Client: The target is a 4'-phosphopantetheinyl transferase family protein from Streptomyces.

Target sequence: MHFSLSHSGGGVLLAFAASPVGVDLQRVPNLKVADRVADLLTAEERQELAAHDVLTRPTAFARVWTRKEAYLKGLGMGLGRAPSLDYLGAGEAPVSPAGWCVRDVTAGSGYAAAVAVRLEEVDTI

Starting nanobody, numbered sequentially: QLQLVESGGGLVQAGGSMRLSCAASGTIGYFAIGWHRQAPGKQRELVARIIGDRTKYDDSVKGRFTISRDNTKNTVYLQMNSLKVEDTAVYYCAAEDLLSLFDSGSVVEYWGQGTQVTVSS

Predicted complex (target, then binder):
């Protein structure tokens, strides 16, 4: 049994799974913080975020961030893997890395959340 | 607390090359890391910065200096080529904690002690 816990802004998100799992809950930051921290993302993700206007970009950033942090937590590496190494995308749905399923989670106004679960490999003998 | 240790400085002839290293005491994947320099009688100025895969250089060093990072060694490098007398300065490694900025809104910076680079004509 695996679990992941995240908290932000007084909210808590907990997930359990039979395989490795990561979850991230994040309050949407202000524009200045979102733009600054977005420098840690992949070049492709930064380009996708730049297409958003100033009103929507902080929310889009938080979606990319929670997708990425959920995945990194699921890997179990703590802060040891840089957010710029894996593309998960800023689109309507995340791009799941090989062997993983990454999904956005509805978290309420002013928050973003995501979950990542490792897919069980099908053994071909 | 992140600790930063610079190395690789010293005396070099104009036109020569030198590589500075900045070794971090922990993982650097969530930091904006840069090299700054302070020449005698001048204010400290940014020379080069690396964030993720993005690099940025002061105009005075473009084409001559290259910043790079090795995340497995938690080390940032500054390769300095075609050195000039005006590059003489104390070079400092600095790191801004972008995760802390995101989590708390507070800017947290760490600085090394500096390494002297002297370019003689």
């Amino acid at each position: 049994m695996h679990f992941s816990l995240s908290h932000s802004g007084g909210g808590v998100l907990l997930a359990f799974a039979a395989s490795p799992v990561g979850v991230d809950l994040q309050r949407v930051p202000n524009l200045k913080v979102a733009d600054r921290v977005a420098d840690l993302l992949t070049a492709e993700e930064r380009q996708e975020l730049a297409a958003h206007d100033v009103l929507t970009r902080p929310t889009a950033f938080a979606r990319v961030w929670t997708r990425k942090e959920a995945y990194l937590k699921g890997l179990g590496m703590g802060l040891g893997r840089a957010p710029s190494l894996d593309y998960l995308g800023a689109g309507e749905a995340p791009v799941s890395p090989a062997g993983w399923c990454v999904r956005d989670v509805t978290a309420g106004s002013g928050y973003a959340a995501a979950v990542a679960v490792r897919l069980e490999e099908v053994d071909t003998i | 607390q992140l600790q930063l240790v610079e190395s690789g400085g010293g005396l070099v002839q104009a036109g020569g090359s030198m590589r500075l290293s900045c070794a971090a005491s922990g993982t650097i994947g969530y930091f904006a890391i840069g090299w700054h320099r302070q020449a005698p009688g001048k204010q400290r100025e940014l020379v080069a910065r690396i964030i993720g895969d993005r690099t940025k250089y002061d105009d005075s060093v473009k084409g001559r200096f290259t910043i790079s990072r090795d995340n497995t060694k938690n080390t940032v490098y500054l390769q300095m080529n075609s050195l000039k007398v005006e590059d003489t300065a104390v070079y400092y490694c600095a790191a801004e904690d972008l995760l802390s900025l995101f989590d708390s809104g507070s800017v947290v910076e760490y600085w090394g002690q500096g390494t002297q680079v002297t370019v003689s004509s």

Consultant: Every structure and outcome here is a computational prediction, not an assay result.

Client: What do the binder edits Y30W and I51V do?

Consultant: They are predicted to be neutral, so the start remains the working design. W30 keeps the tyrosine's packing against target W65, E69, L79 and P83 and adds L72. It trades a hydrogen bond to target E69 for bonds to the L79 and R81 backbone, perhaps an even exchange. V51, like isoleucine, rests on target D39 and L40.

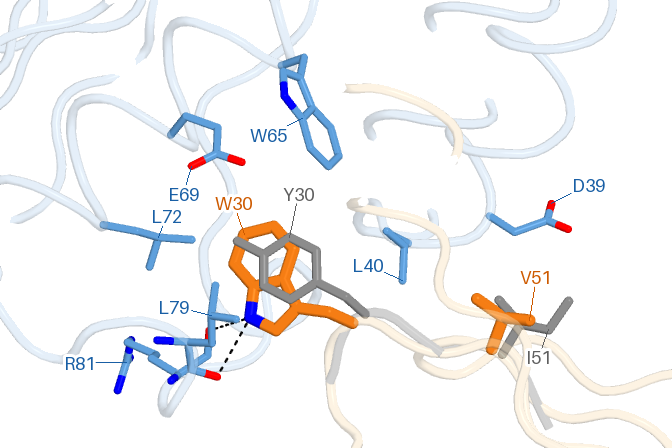
Y30W and I51V near target D39, L40, W65 and E69, with old side chains gray, new ones orange and target residues blue. Dashes in these pictures mark polar contacts in a single prediction; some don't hold up in repeat predictions, and the text doesn't count them.

Client: How about F31W with L101D?

Consultant: Predicted affinity falls. Binder position 31 hardly engages the target with either ring. L101 lies against target R36, whereas D101 only grazes V33 and forms no salt bridge, suggesting that this spot prefers nonpolar packing to a complementary charge.

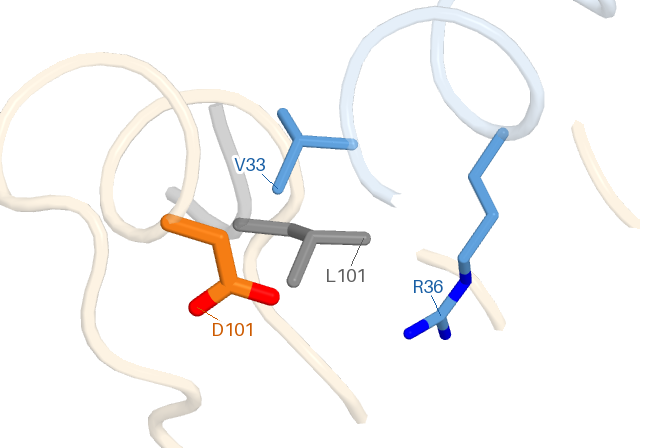
L101D beside target V33 and R36.

Client: And T27V with I51F?

Consultant: That design scores far below the working design. Originally, T27 skims target L79 and G80, and I51 sits on target D39 and L40. A rigid ring might crowd the latter pair, but the variant cannot be placed reliably, so the cause stays open.

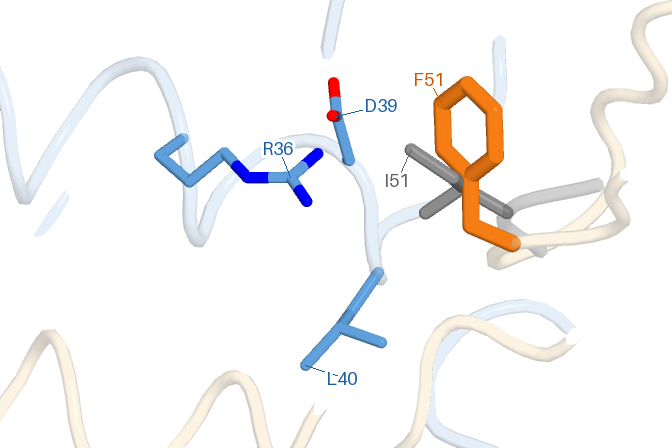
I51F with target R36, D39 and L40.

Client: What happens with I51K and L99I?

Consultant: The pair is computed to be unfavorable. K51 gains a salt bridge to target D39 but leaves L40 and brings positive charge near R36, which may cancel the gain. Meanwhile, binder residue 99 shifts from target L79 to W65.

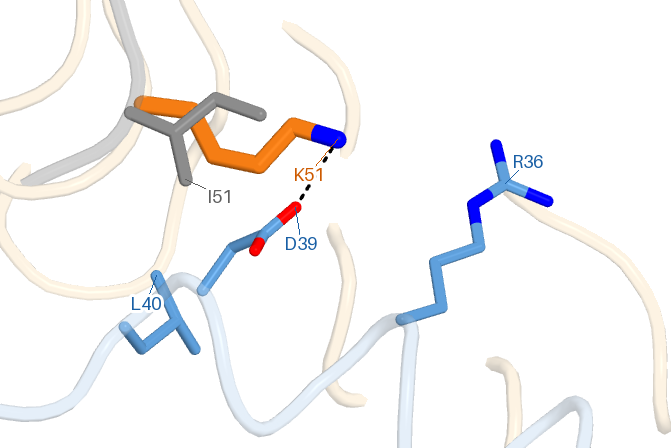
I51K among target R36, D39 and L40.

Client: What about Y30F and R54N?

Consultant: They are predicted to be deleterious. Lacking the hydroxyl, F30 loses both the hydrogen bond and the packing with target E69. N54 replaces arginine's salt bridge to target D39 with a hydrogen bond. Binder R49 picks up a bridge to that aspartate, apparently without making up the difference.

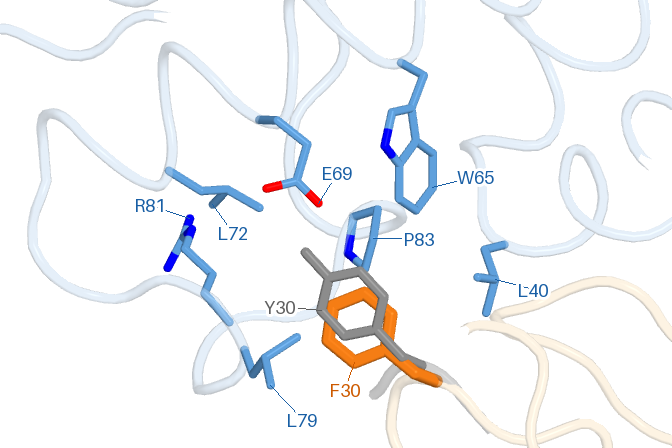
Y30F with target W65, E69, L79 and P83.

Client: And if Y30F comes with R54S?

Consultant: Predicted affinity falls here too. F30 holds target L79 and P83 but loses W65 and E69. S54 touches target D39 without a salt bridge and no longer reaches R46. Either edit could be responsible.

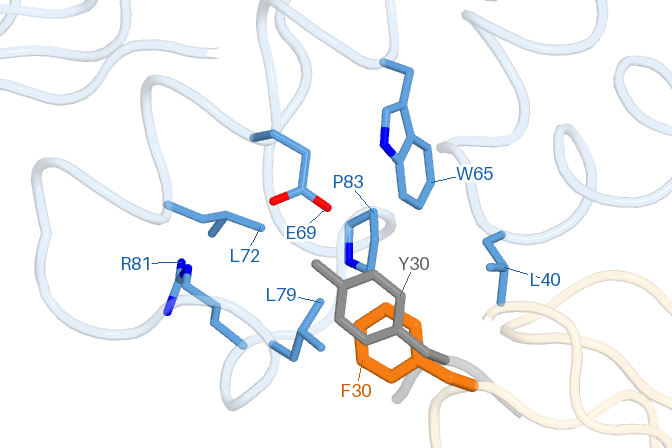
Y30F amid target L40, W65, E69 and L79.

Client: How do E96Q and L99W fare?

Consultant: They are computed to be strongly unfavorable, with no dependable binding geometry. E96Q removes the charge that pairs with target R36, and L99W puts a bulky ring where leucine meets target L79. Both are plausible causes.

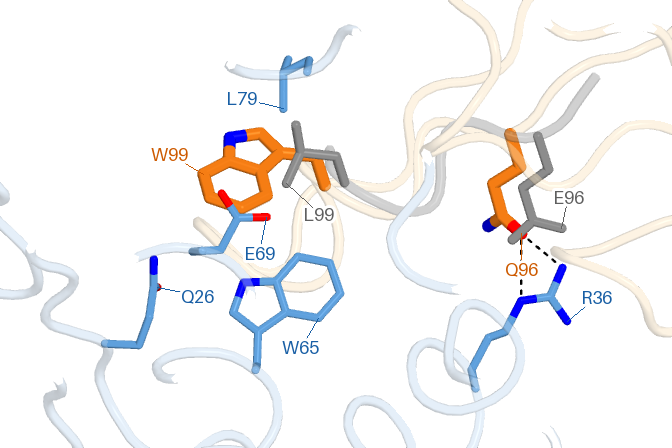
E96Q and L99W with target R36, W65 and L79.

Client: What of G52Q with E96W?

Consultant: Predicted affinity falls sharply, and the complex is too uncertain to read. The acid facing target R36 is again gone. Binder G52 lies just beside target D39 and S84, where glutamine may lack room.

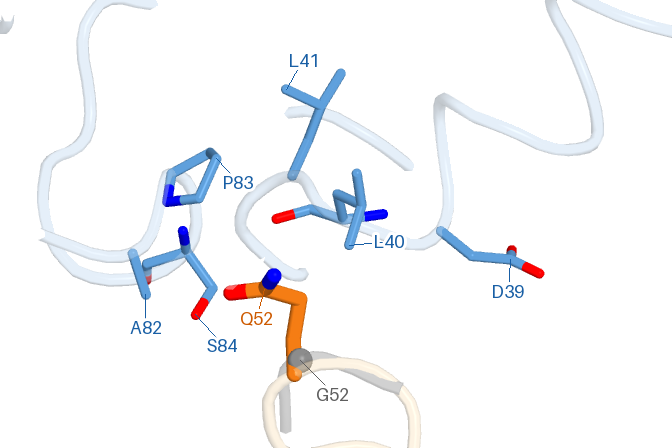
G52Q, laid onto the earlier design's pose, near target D39 and S84.

Client: What do G29A and I51V give?

Consultant: They are predicted to be beneficial, and both enter the working design. Where glycine only brushes the surface, A29 sets a methyl group against target A82. V51 keeps target D39 and L40, while binder L98 loses target R36. Alanine may fill a small gap and steady its loop, although neither edit appears alone.

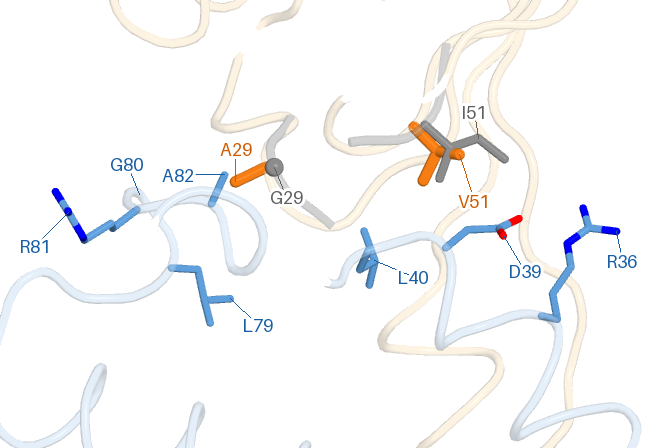
G29A and I51V with target D39, L40 and A82.

Client: From there, what about D53E and T55I?

Consultant: Predicted affinity is about unchanged, so neither is kept. Binder residue 53 swaps a salt bridge with target R46 for a hydrogen bond to the A43 backbone, possibly of similar worth. Binder residue 55 makes no lasting contact either way.

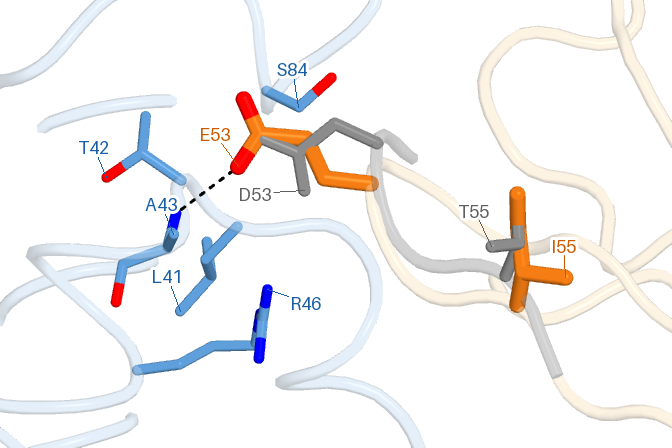
D53E and T55I near target A43 and R46.

Client: And Y30G with G52D?

Consultant: This design scores far below the working design and has no trustworthy placement. Glycine removes the whole ring that lies against target W65, E69, L79 and P83. D52 may also be repelled by target D39.

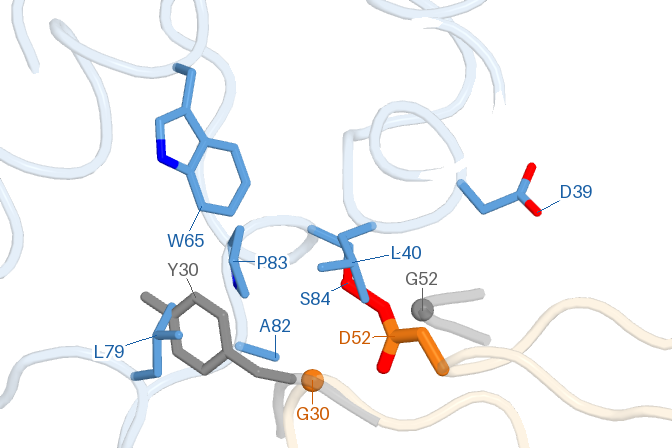
Y30G and G52D with target D39, W65, L79 and P83.

Client: How does Y30F do alongside V51R?

Consultant: The combination is predicted to be strongly deleterious. R51 bridges to target D39 and bonds to the R36 backbone, but gives up L40 and approaches R36's positive charge, much as lysine does. F30 loses target W65 and E69, and binder D53 loses its bridge to target R46. The new polar contacts seem insufficient compensation.

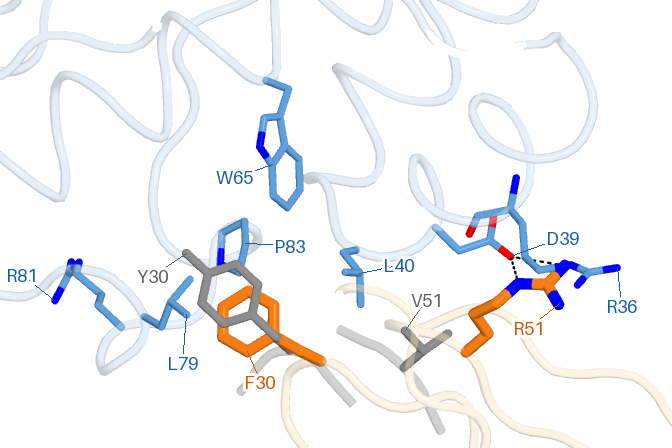
Y30F and V51R with target R36, D39, W65 and L79.

Client: What about L98F and L99P?

Consultant: Predicted affinity falls steeply. F98 extends from target L40 to R36 and V37, but P99 abandons target L79 and finds no other partner. Proline also restricts the backbone and may distort CDR3, though the phenylalanine could share the blame.

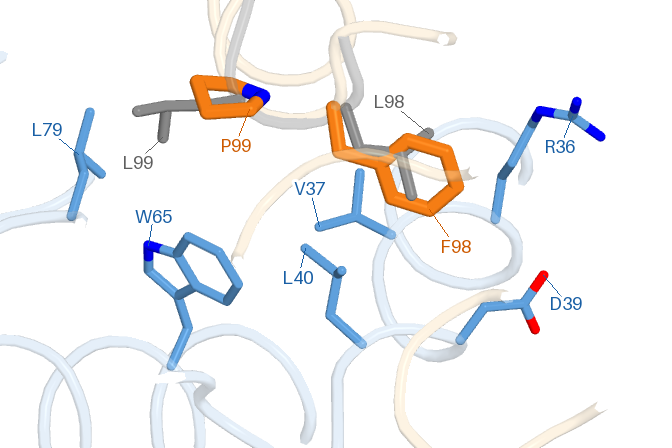
L98F and L99P near target R36, V37, L40 and L79.

Client: And Y30L with L99Y?

Consultant: These score below the working design. L30 touches target L40, L79 and P83 but loses W65 and E69. Y99 meets target W65 instead of L79, which apparently cannot replace what the original pair supplies.

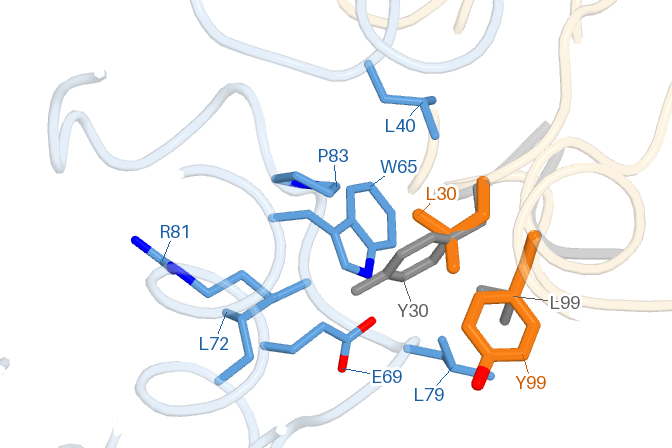
Y30L and L99Y with target L40, W65, E69 and L79.

Client: Suppose Y30L comes with G52S instead?

Consultant: That is also computed to be unfavorable. L30 again loses target W65 and E69, while S52 stays as peripheral as glycine. Binder T27 loses its hydrogen bond to the target L79 backbone, and binder A29 leaves target A82, suggesting that CDR1 sits less snugly.

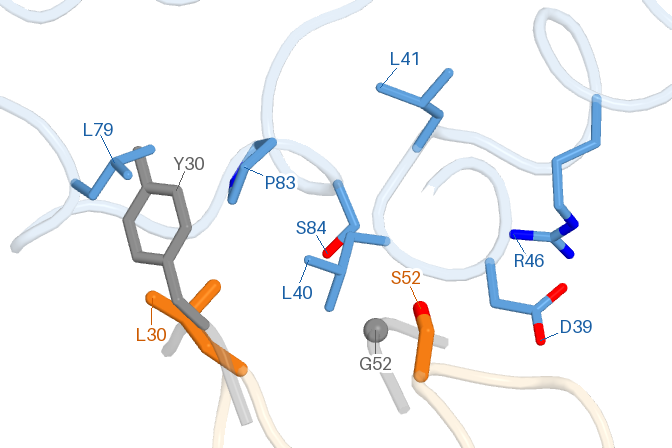
Y30L and G52S near target D39, L79, P83 and S84.

Client: What do R54Y and L98S do?

Consultant: Predicted affinity falls a long way, and no credible complex emerges. Tyrosine cannot reproduce arginine's salt bridge to target D39, and small, polar serine is probably a poor substitute for leucine against target L40.

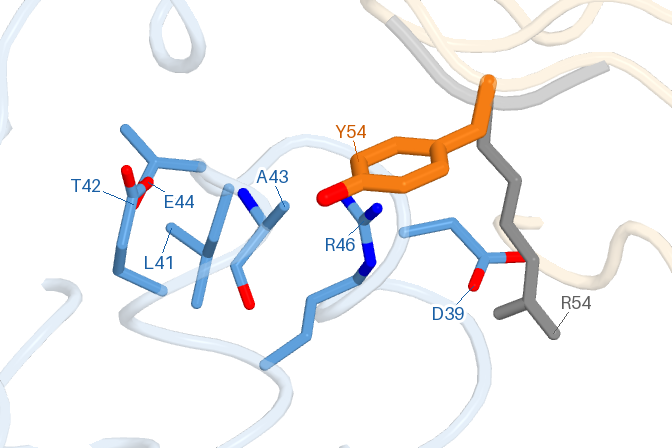
R54Y, laid onto the earlier design's pose, near target D39 and R46.

Client: How about Y30F with L99A?

Consultant: The design scores below the working design. F30 packs broadly, against target L40, W65, L72, L79 and P83, yet lacks the bond to E69. A99 scarcely reaches target L79. Wider ring contact seems not to offset those losses.

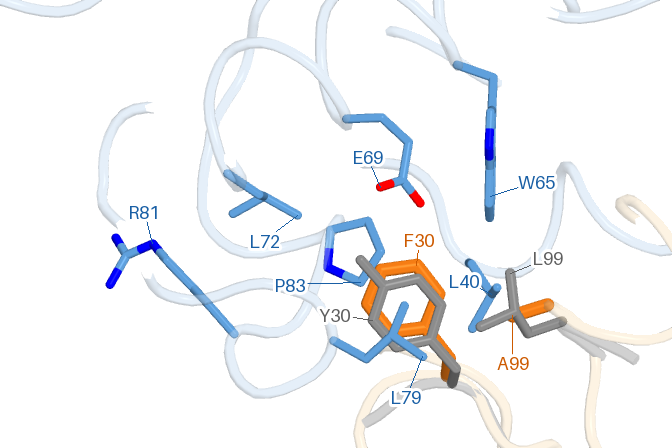
Y30F and L99A with target W65, E69, L72 and L79.

Client: And K56Y with L101M?

Consultant: Predicted affinity rises, and both edits join the working design. Leucine meets only target R36, whereas the longer, flexible M101 lies along target K32, V33, R36 and V37. Binder L98 regains target R36, binder D53 adds a bond to the target A43 backbone, and target L40 now meets binder Y30 instead of V51. Binder residue 56 has no stable contact before or after, so methionine is the likelier contributor, though an indirect effect of Y56 remains possible.

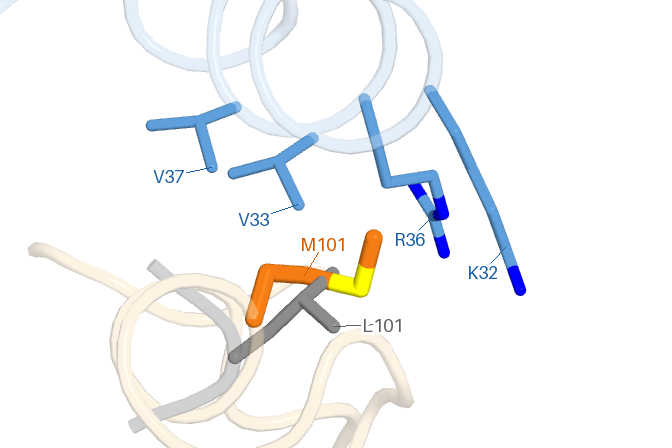
L101M with target K32, V33, R36 and V37.

Client: Which design is best overall?

Consultant: The one carrying G29A, I51V, K56Y and L101M. It scores far above the start, and its interface is predicted with confidence.

Its sequence: QLQLVESGGGLVQAGGSMRLSCAASGTIAYFAIGWHRQAPGKQRELVARIVGDRTYYDDSVKGRFTISRDNTKNTVYLQMNSLKVEDTAVYYCAAEDLLSMFDSGSVVEYWGQGTQVTVSS

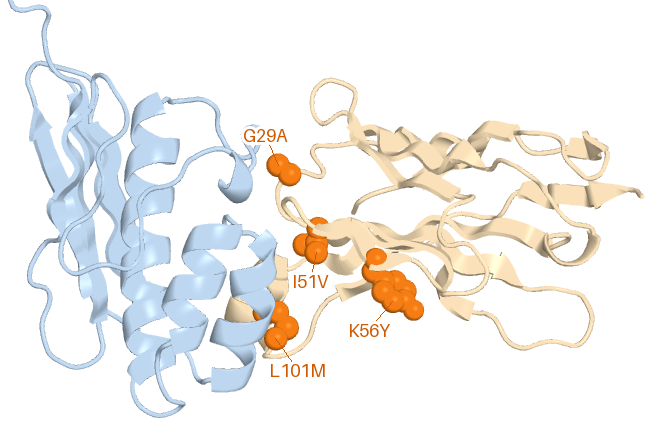
The whole final complex, with the target pale blue, the binder pale orange and side chains that differ from the start as orange spheres.

Client: So what does this target want from a binder?

Consultant: Since the edits come in pairs, preferences at single positions are inferences. The predictions favor an aromatic side chain that can donate a hydrogen bond at binder position 30, facing target W65, E69, L79 and P83: tyrosine, with tryptophan apparently tolerated. Beside it, binder A29 suits target A82.

In CDR3 they favor nonpolar packing: L98 on target R36 and L40, L99 on target W65 and L79, and M101 along the target helix from K32 to V37. Binder F102, never edited, lies against target V37, F61 and W65, among others. Binder position 51 suits a modest aliphatic side chain, while binder D53, R54 and E96 pair with target R46, D39 and R36, respectively.

The predictions argue against phenylalanine, leucine or glycine at binder position 30, a ring or positive charge at 51, and aspartate at 101. They also favor keeping G52, both leucines at 98 and 99, and the charges at 54 and 96.